A nanobody that binds this face of its target has to satisfy two kinds of chemistry at once. The target, a putative pre-16S rRNA nuclease from Gammaproteobacteria, offers greasy and aromatic surface with several positive charges and an acid close by. Oily side chains suit the first kind of surface, while charged ones need a partner of opposite sign.

The target chain, which may be one domain of the protein, reads: MNNYFLLGIDYGQKKSGLAIGQSITKSCRPLKIIYNNLLDEIEATVLEWDIKIIIIGYPEYKKEGKIQKKIKLLSEEIKTRINNQIKIILHNEALTSEMAKSKFKEMRNKGLTKKKLSDYDDISASIILQSWVNENIID

The starting nanobody reads: DVQLQASGGGSVQAGGSLRLSCVASQNLPSDFVLGWYRQVPGSQRERVALILEDIIAYAGSVEGRFTISRDNAKNSIYLQMNNLKPEDSAVYYCRAHDGFTYWGQGTQVTVSS

Predicted structure:
Amino acid sequence: MNNYFLLGIDYGQKKSGLAIGQSITKSCRPLKIIYNNLLDEIEATVLEWDIKIIIIGYPEYKKEGKIQKKIKLLSEEIKTRINNQIKIILHNEALTSEMAKSKFKEMRNKGLTKKKLSDYDDISASIILQSWVNENIID
Amino acid sequence: DVQLQASGGGSVQAGGSLRLSCVASQNLPSDFVLGWYRQVPGSQRERVALILEDIIAYAGSVEGRFTISRDNAKNSIYLQMNNLKPEDSAVYYCRAHDGFTYWGQGTQVTVSS
């Protein structure tokens, strides 16, 4: 039985969401939204939480675009600068992030959540991370 | 503006126990990252324990011996420290984080061999 921590990332050009997960409980929680210095913030989080696995949402399109290339570059930078032992997994999230945004906006419009208007990127990261954890971490 | 007040430090023999408390000036929502850090003179503060909702992480050197908990009714965070060792001697600080970082004042823990 191995207890370790995972980092979920919903990458965006203007802002990115981070989430934290725990293998033994399979719990995933939104952590924070990053507007600047993403690699530095990832490094700080990896060190603070002793992250062993990073799951980065990866939109799957027929043709690789600019955002997919930036996600692959981020993955390389994490391995090179932060920790080459860390496992980095690109997880298909094409509909998960849009569904999370729509769900959050609907909940806000109906008065069902008190979260700030700009706080759903880390929720999206937690949904991405939870999807991977549910599919891949076996009790 | 959150203010944190830590207490419960003291002197104890190796193998003993202490319980640190940290009281916040206001209710801390569940999405705050709460924790305990420690520092010896001349070194950086090091993470001892973190809690975010049901997710709890410990430094490897204290896992199995220390327990972090929170009591929302009392706006309090605790660190139960068992089987204390001389290397646990440090000033302990509580921290709350919601995008801004709030530190408590330190409380000294001294463990004699």

The structures and the binding outcomes described here are all computed, not measured in any experiment.

On the target, the greasy surface includes F5, I20, L31 and W49, the positive charges are R29, K32, K114 and K115, and the acid is E48. In the starting model, the binder's CDR2 does most of the work. L50 and A57 lie against W49, I55 packs among F5, I20 and G21, and E53 and D54 both pair with R29. From the framework, Y37 and R47 hydrogen-bond to E48, and R95 in CDR3 forms a salt bridge with that same acid. Each mutation below is made on the working design, which changes only when a trial improves on it.

What happens when L52, a CDR2 residue resting on the target's R29, loses its side chain through L52->G?

The mutation is strongly disfavored by the calculation, and the working design stays as it is. The model no longer places G52 reliably, so its contacts can't be read. A likely reason is that glycine has no side chain with which to cover the target.

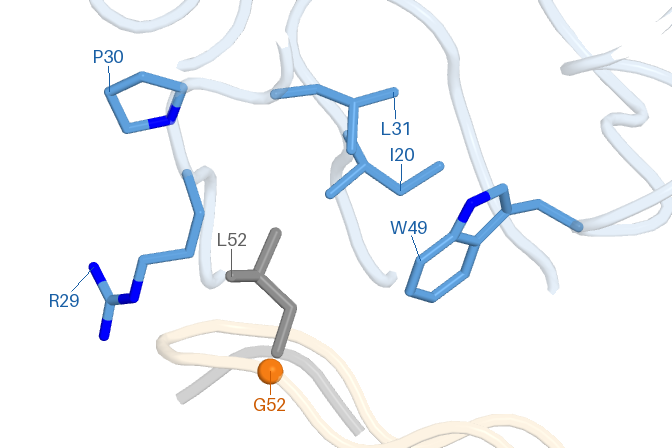
Close-up of L52->G laid onto the earlier pose, with the old side chain gray, the new one orange and the target's I20, R29, P30, L31 and W49 blue. Throughout, dashed lines are the polar contacts of just the one model drawn; the description keeps to bonds found in a majority of the models.

In CDR1, V33 sits lightly against the target's L31 and W49. Does V33->T help or hurt?

V33->T is computed to be favorable, so T33 joins the working design. T33 makes fuller contact with W49, and the binder's L52 now reaches W49 too. Threonine is about valine's size but carries a hydroxyl, which perhaps suits a partly polar edge better; the contacts alone don't prove it.

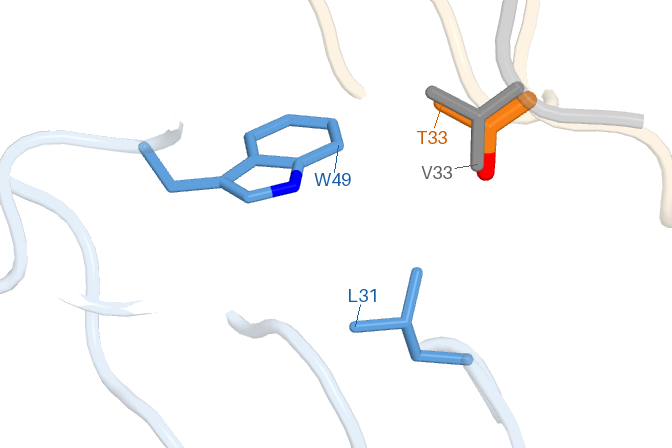
Close-up of V33->T with the target's L31 and W49.

R95, in CDR3, forms a salt bridge with the target's E48. Can a histidine stand in, as R95->H?

This trial is predicted to weaken binding, and R95 is kept. H95 only grazes E48, and the salt bridge is gone. Histidine is smaller and often uncharged, so it is probably a poorer partner for an acid.

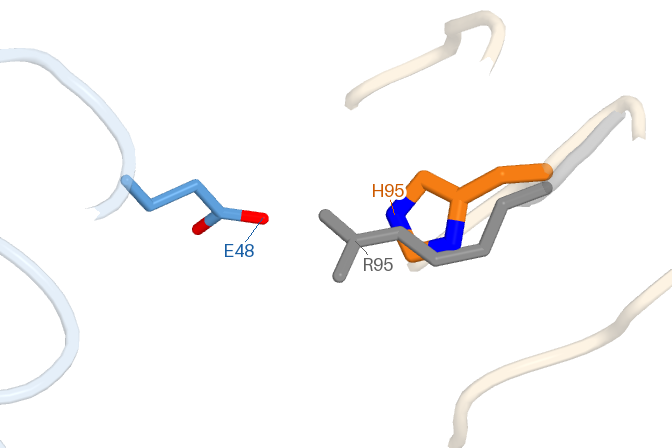
Close-up of R95->H with the target's E48.

Two CDR1 mutations come together next: D31->E, near the target's T113 and K115, and T33->I, against W49. What do a longer acid and a greasier neighbor do?

The pair is disfavored by the calculation, and neither mutation is carried forward. Yet the contacts look richer: E31 hydrogen-bonds to T113, I33 touches both L31 and W49, and the binder's S30 gains a hydrogen bond to the backbone of L112. Nothing in these contacts explains the loss, and the trial can't say which mutation is responsible.

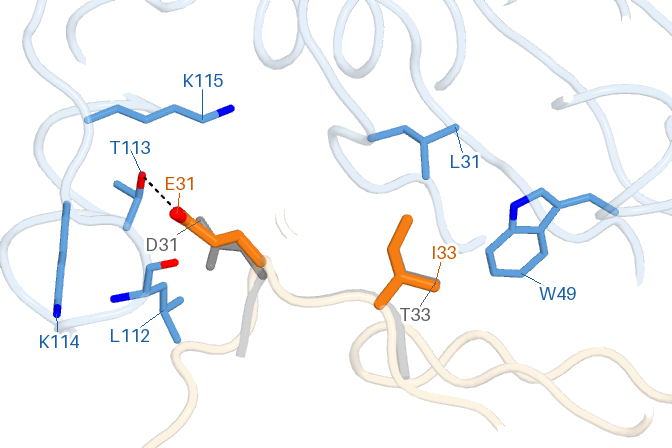
Close-up of D31->E and T33->I with the target's L31, W49, L112, T113, K114 and K115.

Back at position 95, how does a large aromatic residue that can still hydrogen-bond compare? The mutation is R95->Y.

R95->Y is predicted to weaken binding by a large margin, so the arginine remains. Y95 does hydrogen-bond to the target's E48, and the binder's I55 even picks up W49. What is missing is positive charge, which probably matters beside an acid.

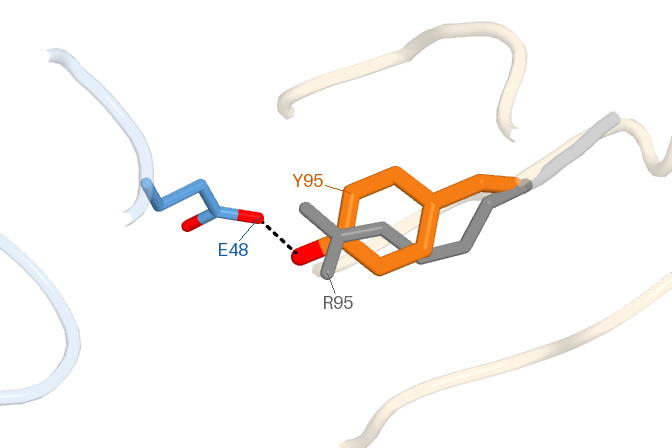
Close-up of R95->Y with the target's E48.

I55, in CDR2, packs among the target's F5, I20, G21, Q22, S27 and R29. What does a tyrosine do there, as I55->Y?

The calculation is strongly against it, and I55 stays. Y55 has no dependable modelled position, so its new contacts are unknown. Tyrosine is bulkier than isoleucine and carries a polar hydroxyl, a plausible mismatch for a site that isoleucine already fills.

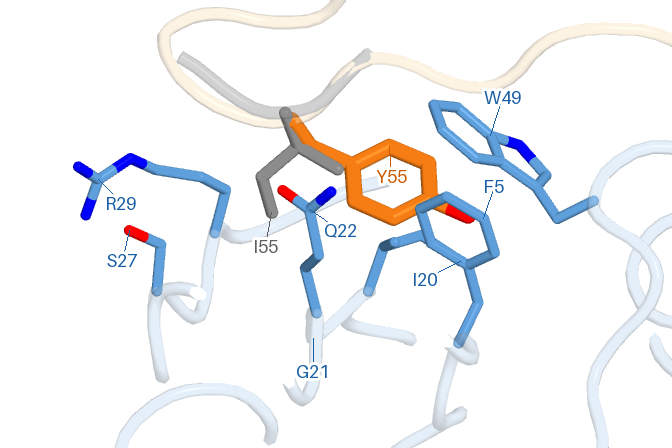
Close-up of I55->Y laid onto the earlier pose, with the target's F5, I20, G21, Q22, S27, R29 and W49.

Next door, I56 only skims the target's F5 and Q22. Does it matter if it becomes an acid, I56->D?

It matters a great deal: I56->D is computed to be highly unfavorable, and it is dropped. The model can't settle on a placement for D56. Since I56 has little contact to lose, the harm may come from putting a charge where an oily side chain sat, though this remains a guess.

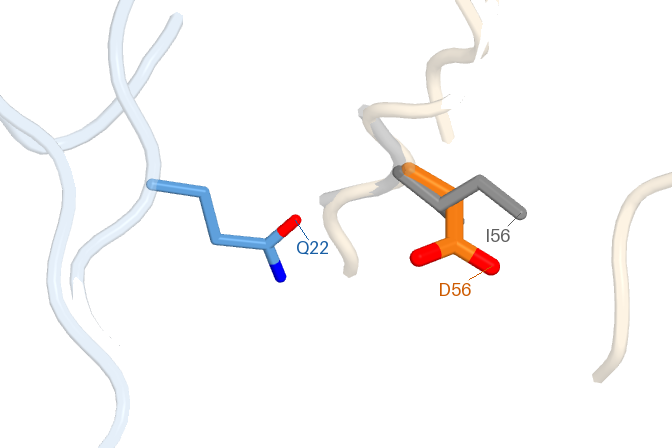
Close-up of I56->D laid onto the earlier pose, with the target's Q22.

Can two greasy CDR2 residues be swapped for other greasy ones? L50->F changes the residue lying on the target's E48 and W49, while I55->L changes the one packed around F5 and I20.

Together they are strongly disfavored by the calculation, and both original residues stay. Neither new side chain is placed with confidence. Greasiness is preserved, so size or shape may be at fault, but the trial doesn't separate the two mutations.

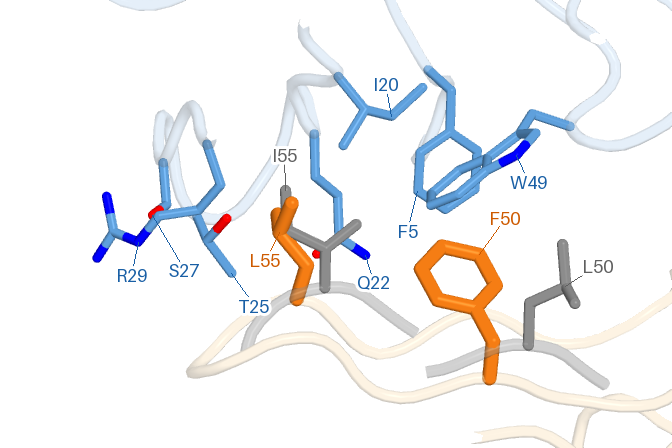
Close-up of I55->L and L50->F with the target's F5, I20, Q22, T25, S27, R29 and W49.

What if CDR1 offers a big aromatic at position 33 while its neighboring acid is neutralized, through T33->Y and D31->N?

The combination is predicted to weaken binding, and T33 and D31 stay put. Y33 gains a good deal, touching the target's L31, E48 and W49 and hydrogen-bonding to E48. N31, however, no longer sits by T113 and K115. Losing a negative charge near a lysine could cost something, but the pairing leaves the cause open.

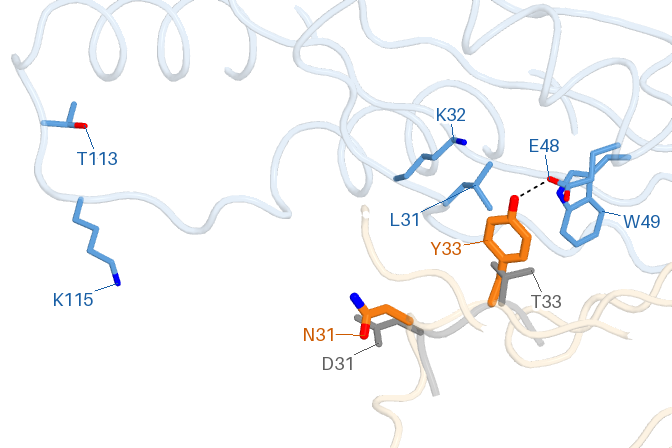
Close-up of T33->Y and D31->N with the target's L31, K32, E48, W49, T113 and K115.

L52 now touches the target's R29, L31 and W49. How does the largest aromatic, L52->W, fare in its place?

L52->W is computed to be very unfavorable, and leucine is retained. W52 has no reliable modelled placement. Tryptophan's bulk is the likely problem, since it is far larger than the leucine it replaces.

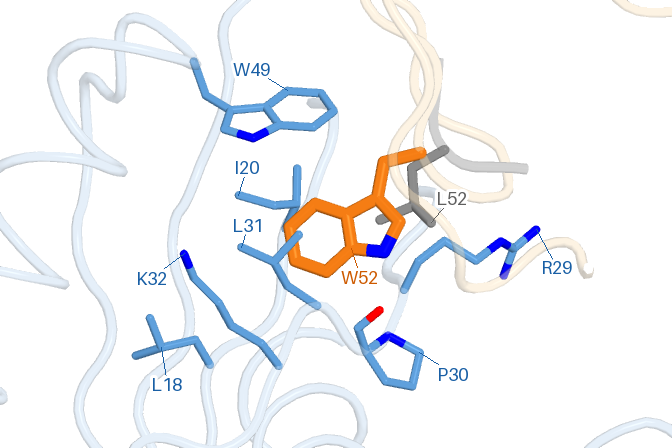
Close-up of L52->W laid onto the earlier pose, with the target's L18, I20, R29, P30, L31, K32 and W49.

E53, in CDR2, holds a salt bridge with the target's R29. What follows from trading that charge for an aromatic ring, E53->Y?

This mutation is favored by the calculation, and Y53 enters the working design alongside T33. The salt bridge goes, but Y53 spreads over R29, P30 and M107. The binder's L52 shifts from R29 to I20, and I55 gains W49. An aromatic ring can sit well against both greasy and cationic side chains, which may outweigh the lost ion pair.

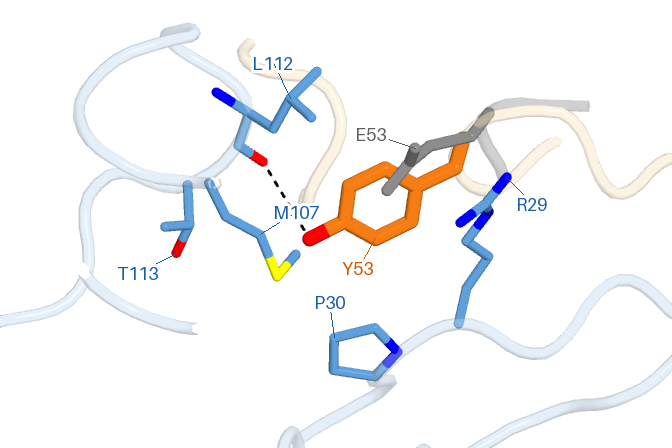
Close-up of E53->Y with the target's R29, P30, M107, L112 and T113.

F32, in CDR1, has no lasting contact with the target. Does F32->W, a still larger ring, change anything?

The calculation sees essentially no difference, so the working design keeps F32. W32 makes no steady contact either, which fits the neutral outcome.

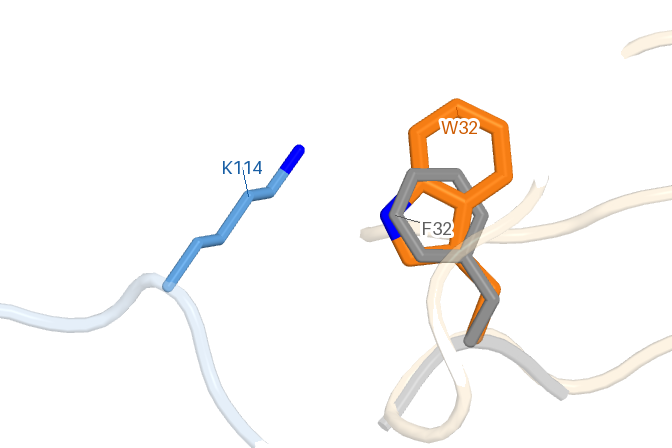
Close-up of F32->W with the target's K114.

Now P29, in CDR1 beside the target's K114, and L52, over I20, L31 and W49, change together: P29->L and L52->F. Does more greasy surface help?

The pair is computed to be unfavorable and goes no further. L29 meets K114 more fully, and F52 adds R29 and P30 to its contacts, but the binder's Y53 loses P30. The larger ring at 52 may crowd Y53, though either mutation could be responsible.

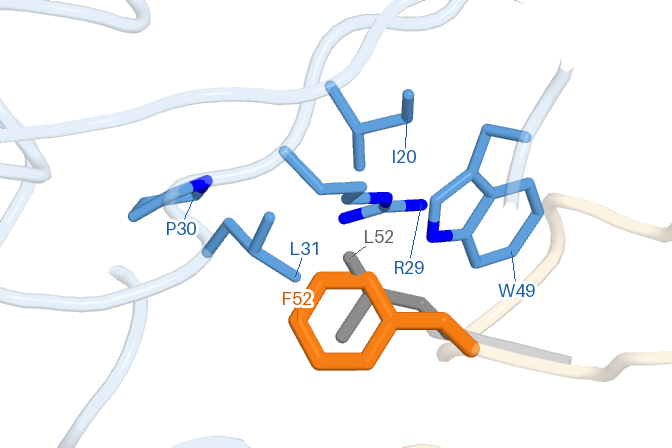
Close-up of L52->F with the target's I20, R29, P30, L31 and W49.

Suppose position 52 takes a ring with a hydroxyl, L52->Y, while P29 is pared back by P29->G. What is the verdict on this pair?

Binding is predicted to weaken, and both mutations are left behind. Y52 touches I20, R29, P30, L31 and W49 and adds a hydrogen bond to the backbone of P30. Against that, G29 loses K114 and Y53 loses P30. Glycine may also loosen CDR1, so the loss can't be assigned to one position.

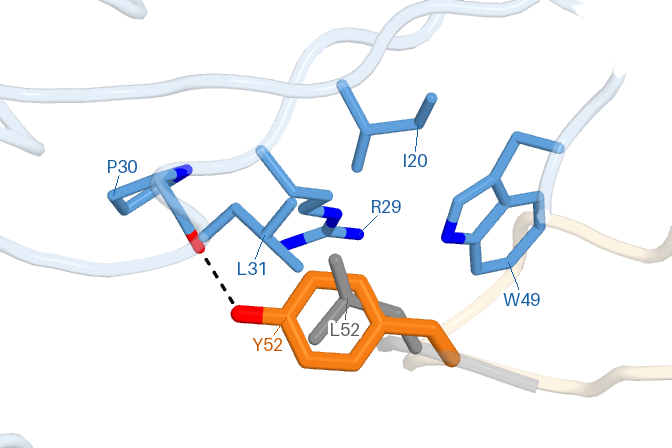
Close-up of L52->Y with the target's I20, R29, P30, L31 and W49.

S30, in CDR1, lies at the edge of the target's L112. What does removing its hydroxyl do, as S30->A?

S30->A is neutral by the calculation, so serine stays. A30 does rest more firmly on L112, as a small nonpolar side chain might, but the gain seems too minor to register.

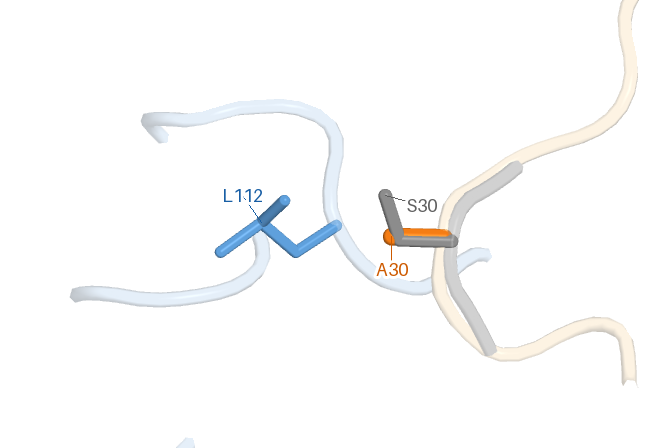
Close-up of S30->A with the target's L112.

D98, in CDR3, has no steady target contact. Can a longer acid, D98->E, find a lysine?

Hardly: the calculation rates the two about even, and D98 is retained. E98 comes only faintly into touch with K115. Opposite charges should attract, but so slight a contact probably adds little.

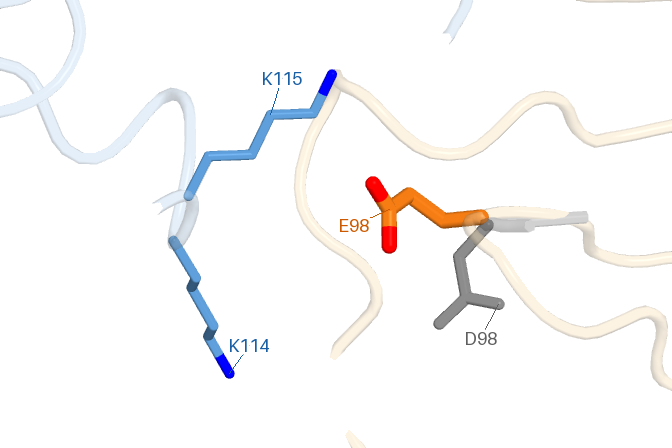
Close-up of D98->E with the target's K114 and K115.

Two mutations are joined here: L52->H, over the target's I20, L31 and W49, and H97->K, in CDR3 near K32. What does the pair do?

The pair is predicted to strengthen binding, and the working design takes up both. H52 hydrogen-bonds to the backbone of P30 and keeps L31 and W49, though it gives up I20. K97 brings a positive charge close to K32, which by itself looks unhelpful. The new hydrogen bond may be what helps, but the two mutations are never tested apart.

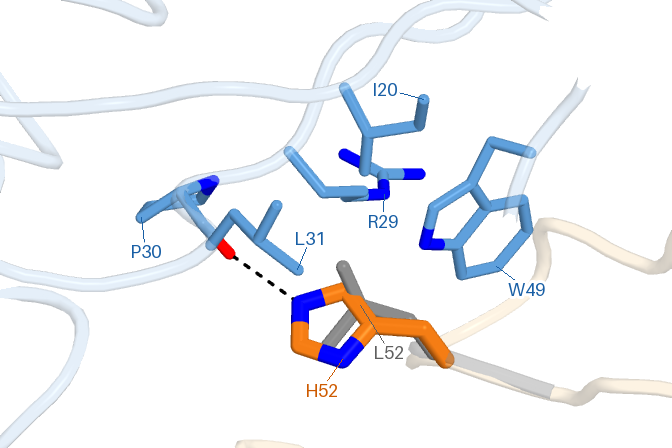
Close-up of L52->H with the target's I20, R29, P30, L31 and W49.

The best design overall is this one, carrying V33->T, E53->Y, L52->H and H97->K, and it is predicted to bind far better than the start: DVQLQASGGGSVQAGGSLRLSCVASQNLPSDFTLGWYRQVPGSQRERVALIHYDIIAYAGSVEGRFTISRDNAKNSIYLQMNNLKPEDSAVYYCRAKDGFTYWGQGTQVTVSS

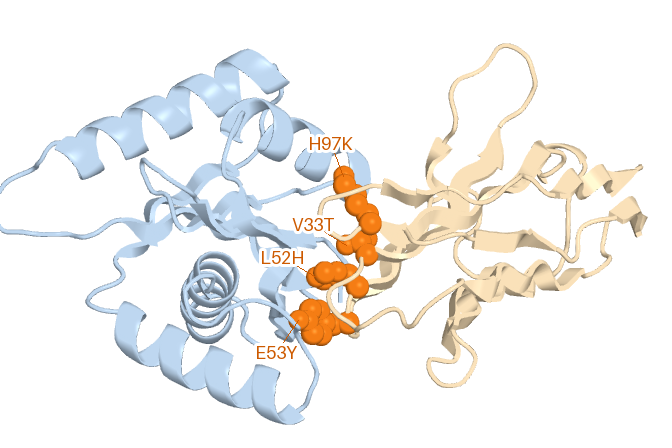
The whole final complex, with the target pale blue, the binder pale orange and the side chains that differ from the start as orange spheres.

What, then, does this target want from a binder? The predictions favor a CDR2 that carries most of the interface. Position 55 should keep its isoleucine among F5, I20 and their neighbors: tyrosine fares badly there alone, and leucine does so alongside a change at 50. L50 is best left on W49, though it was tested only in that pair. Position 56 should not become an acid.

At 53, an aromatic ring over R29, P30 and M107 is preferred to an acid, while D54 still supplies a salt bridge to R29. Position 52 seems to want a side chain of moderate size. Glycine and tryptophan are both strongly disfavored, phenylalanine and tyrosine do poorly alongside changes at P29, and histidine does well in company with K97.

Facing E48, position 95 needs arginine's positive charge; a hydrogen bond from tyrosine is not enough. At 33, threonine is preferred to valine, while isoleucine and tyrosine lose only in trials that also alter D31, so keeping that acid is prudent. Positions 30, 32 and 98 tolerate the changes tried but offer little. The broadest caution is that added contacts don't guarantee a better prediction: several mutations here gain contacts and still lose.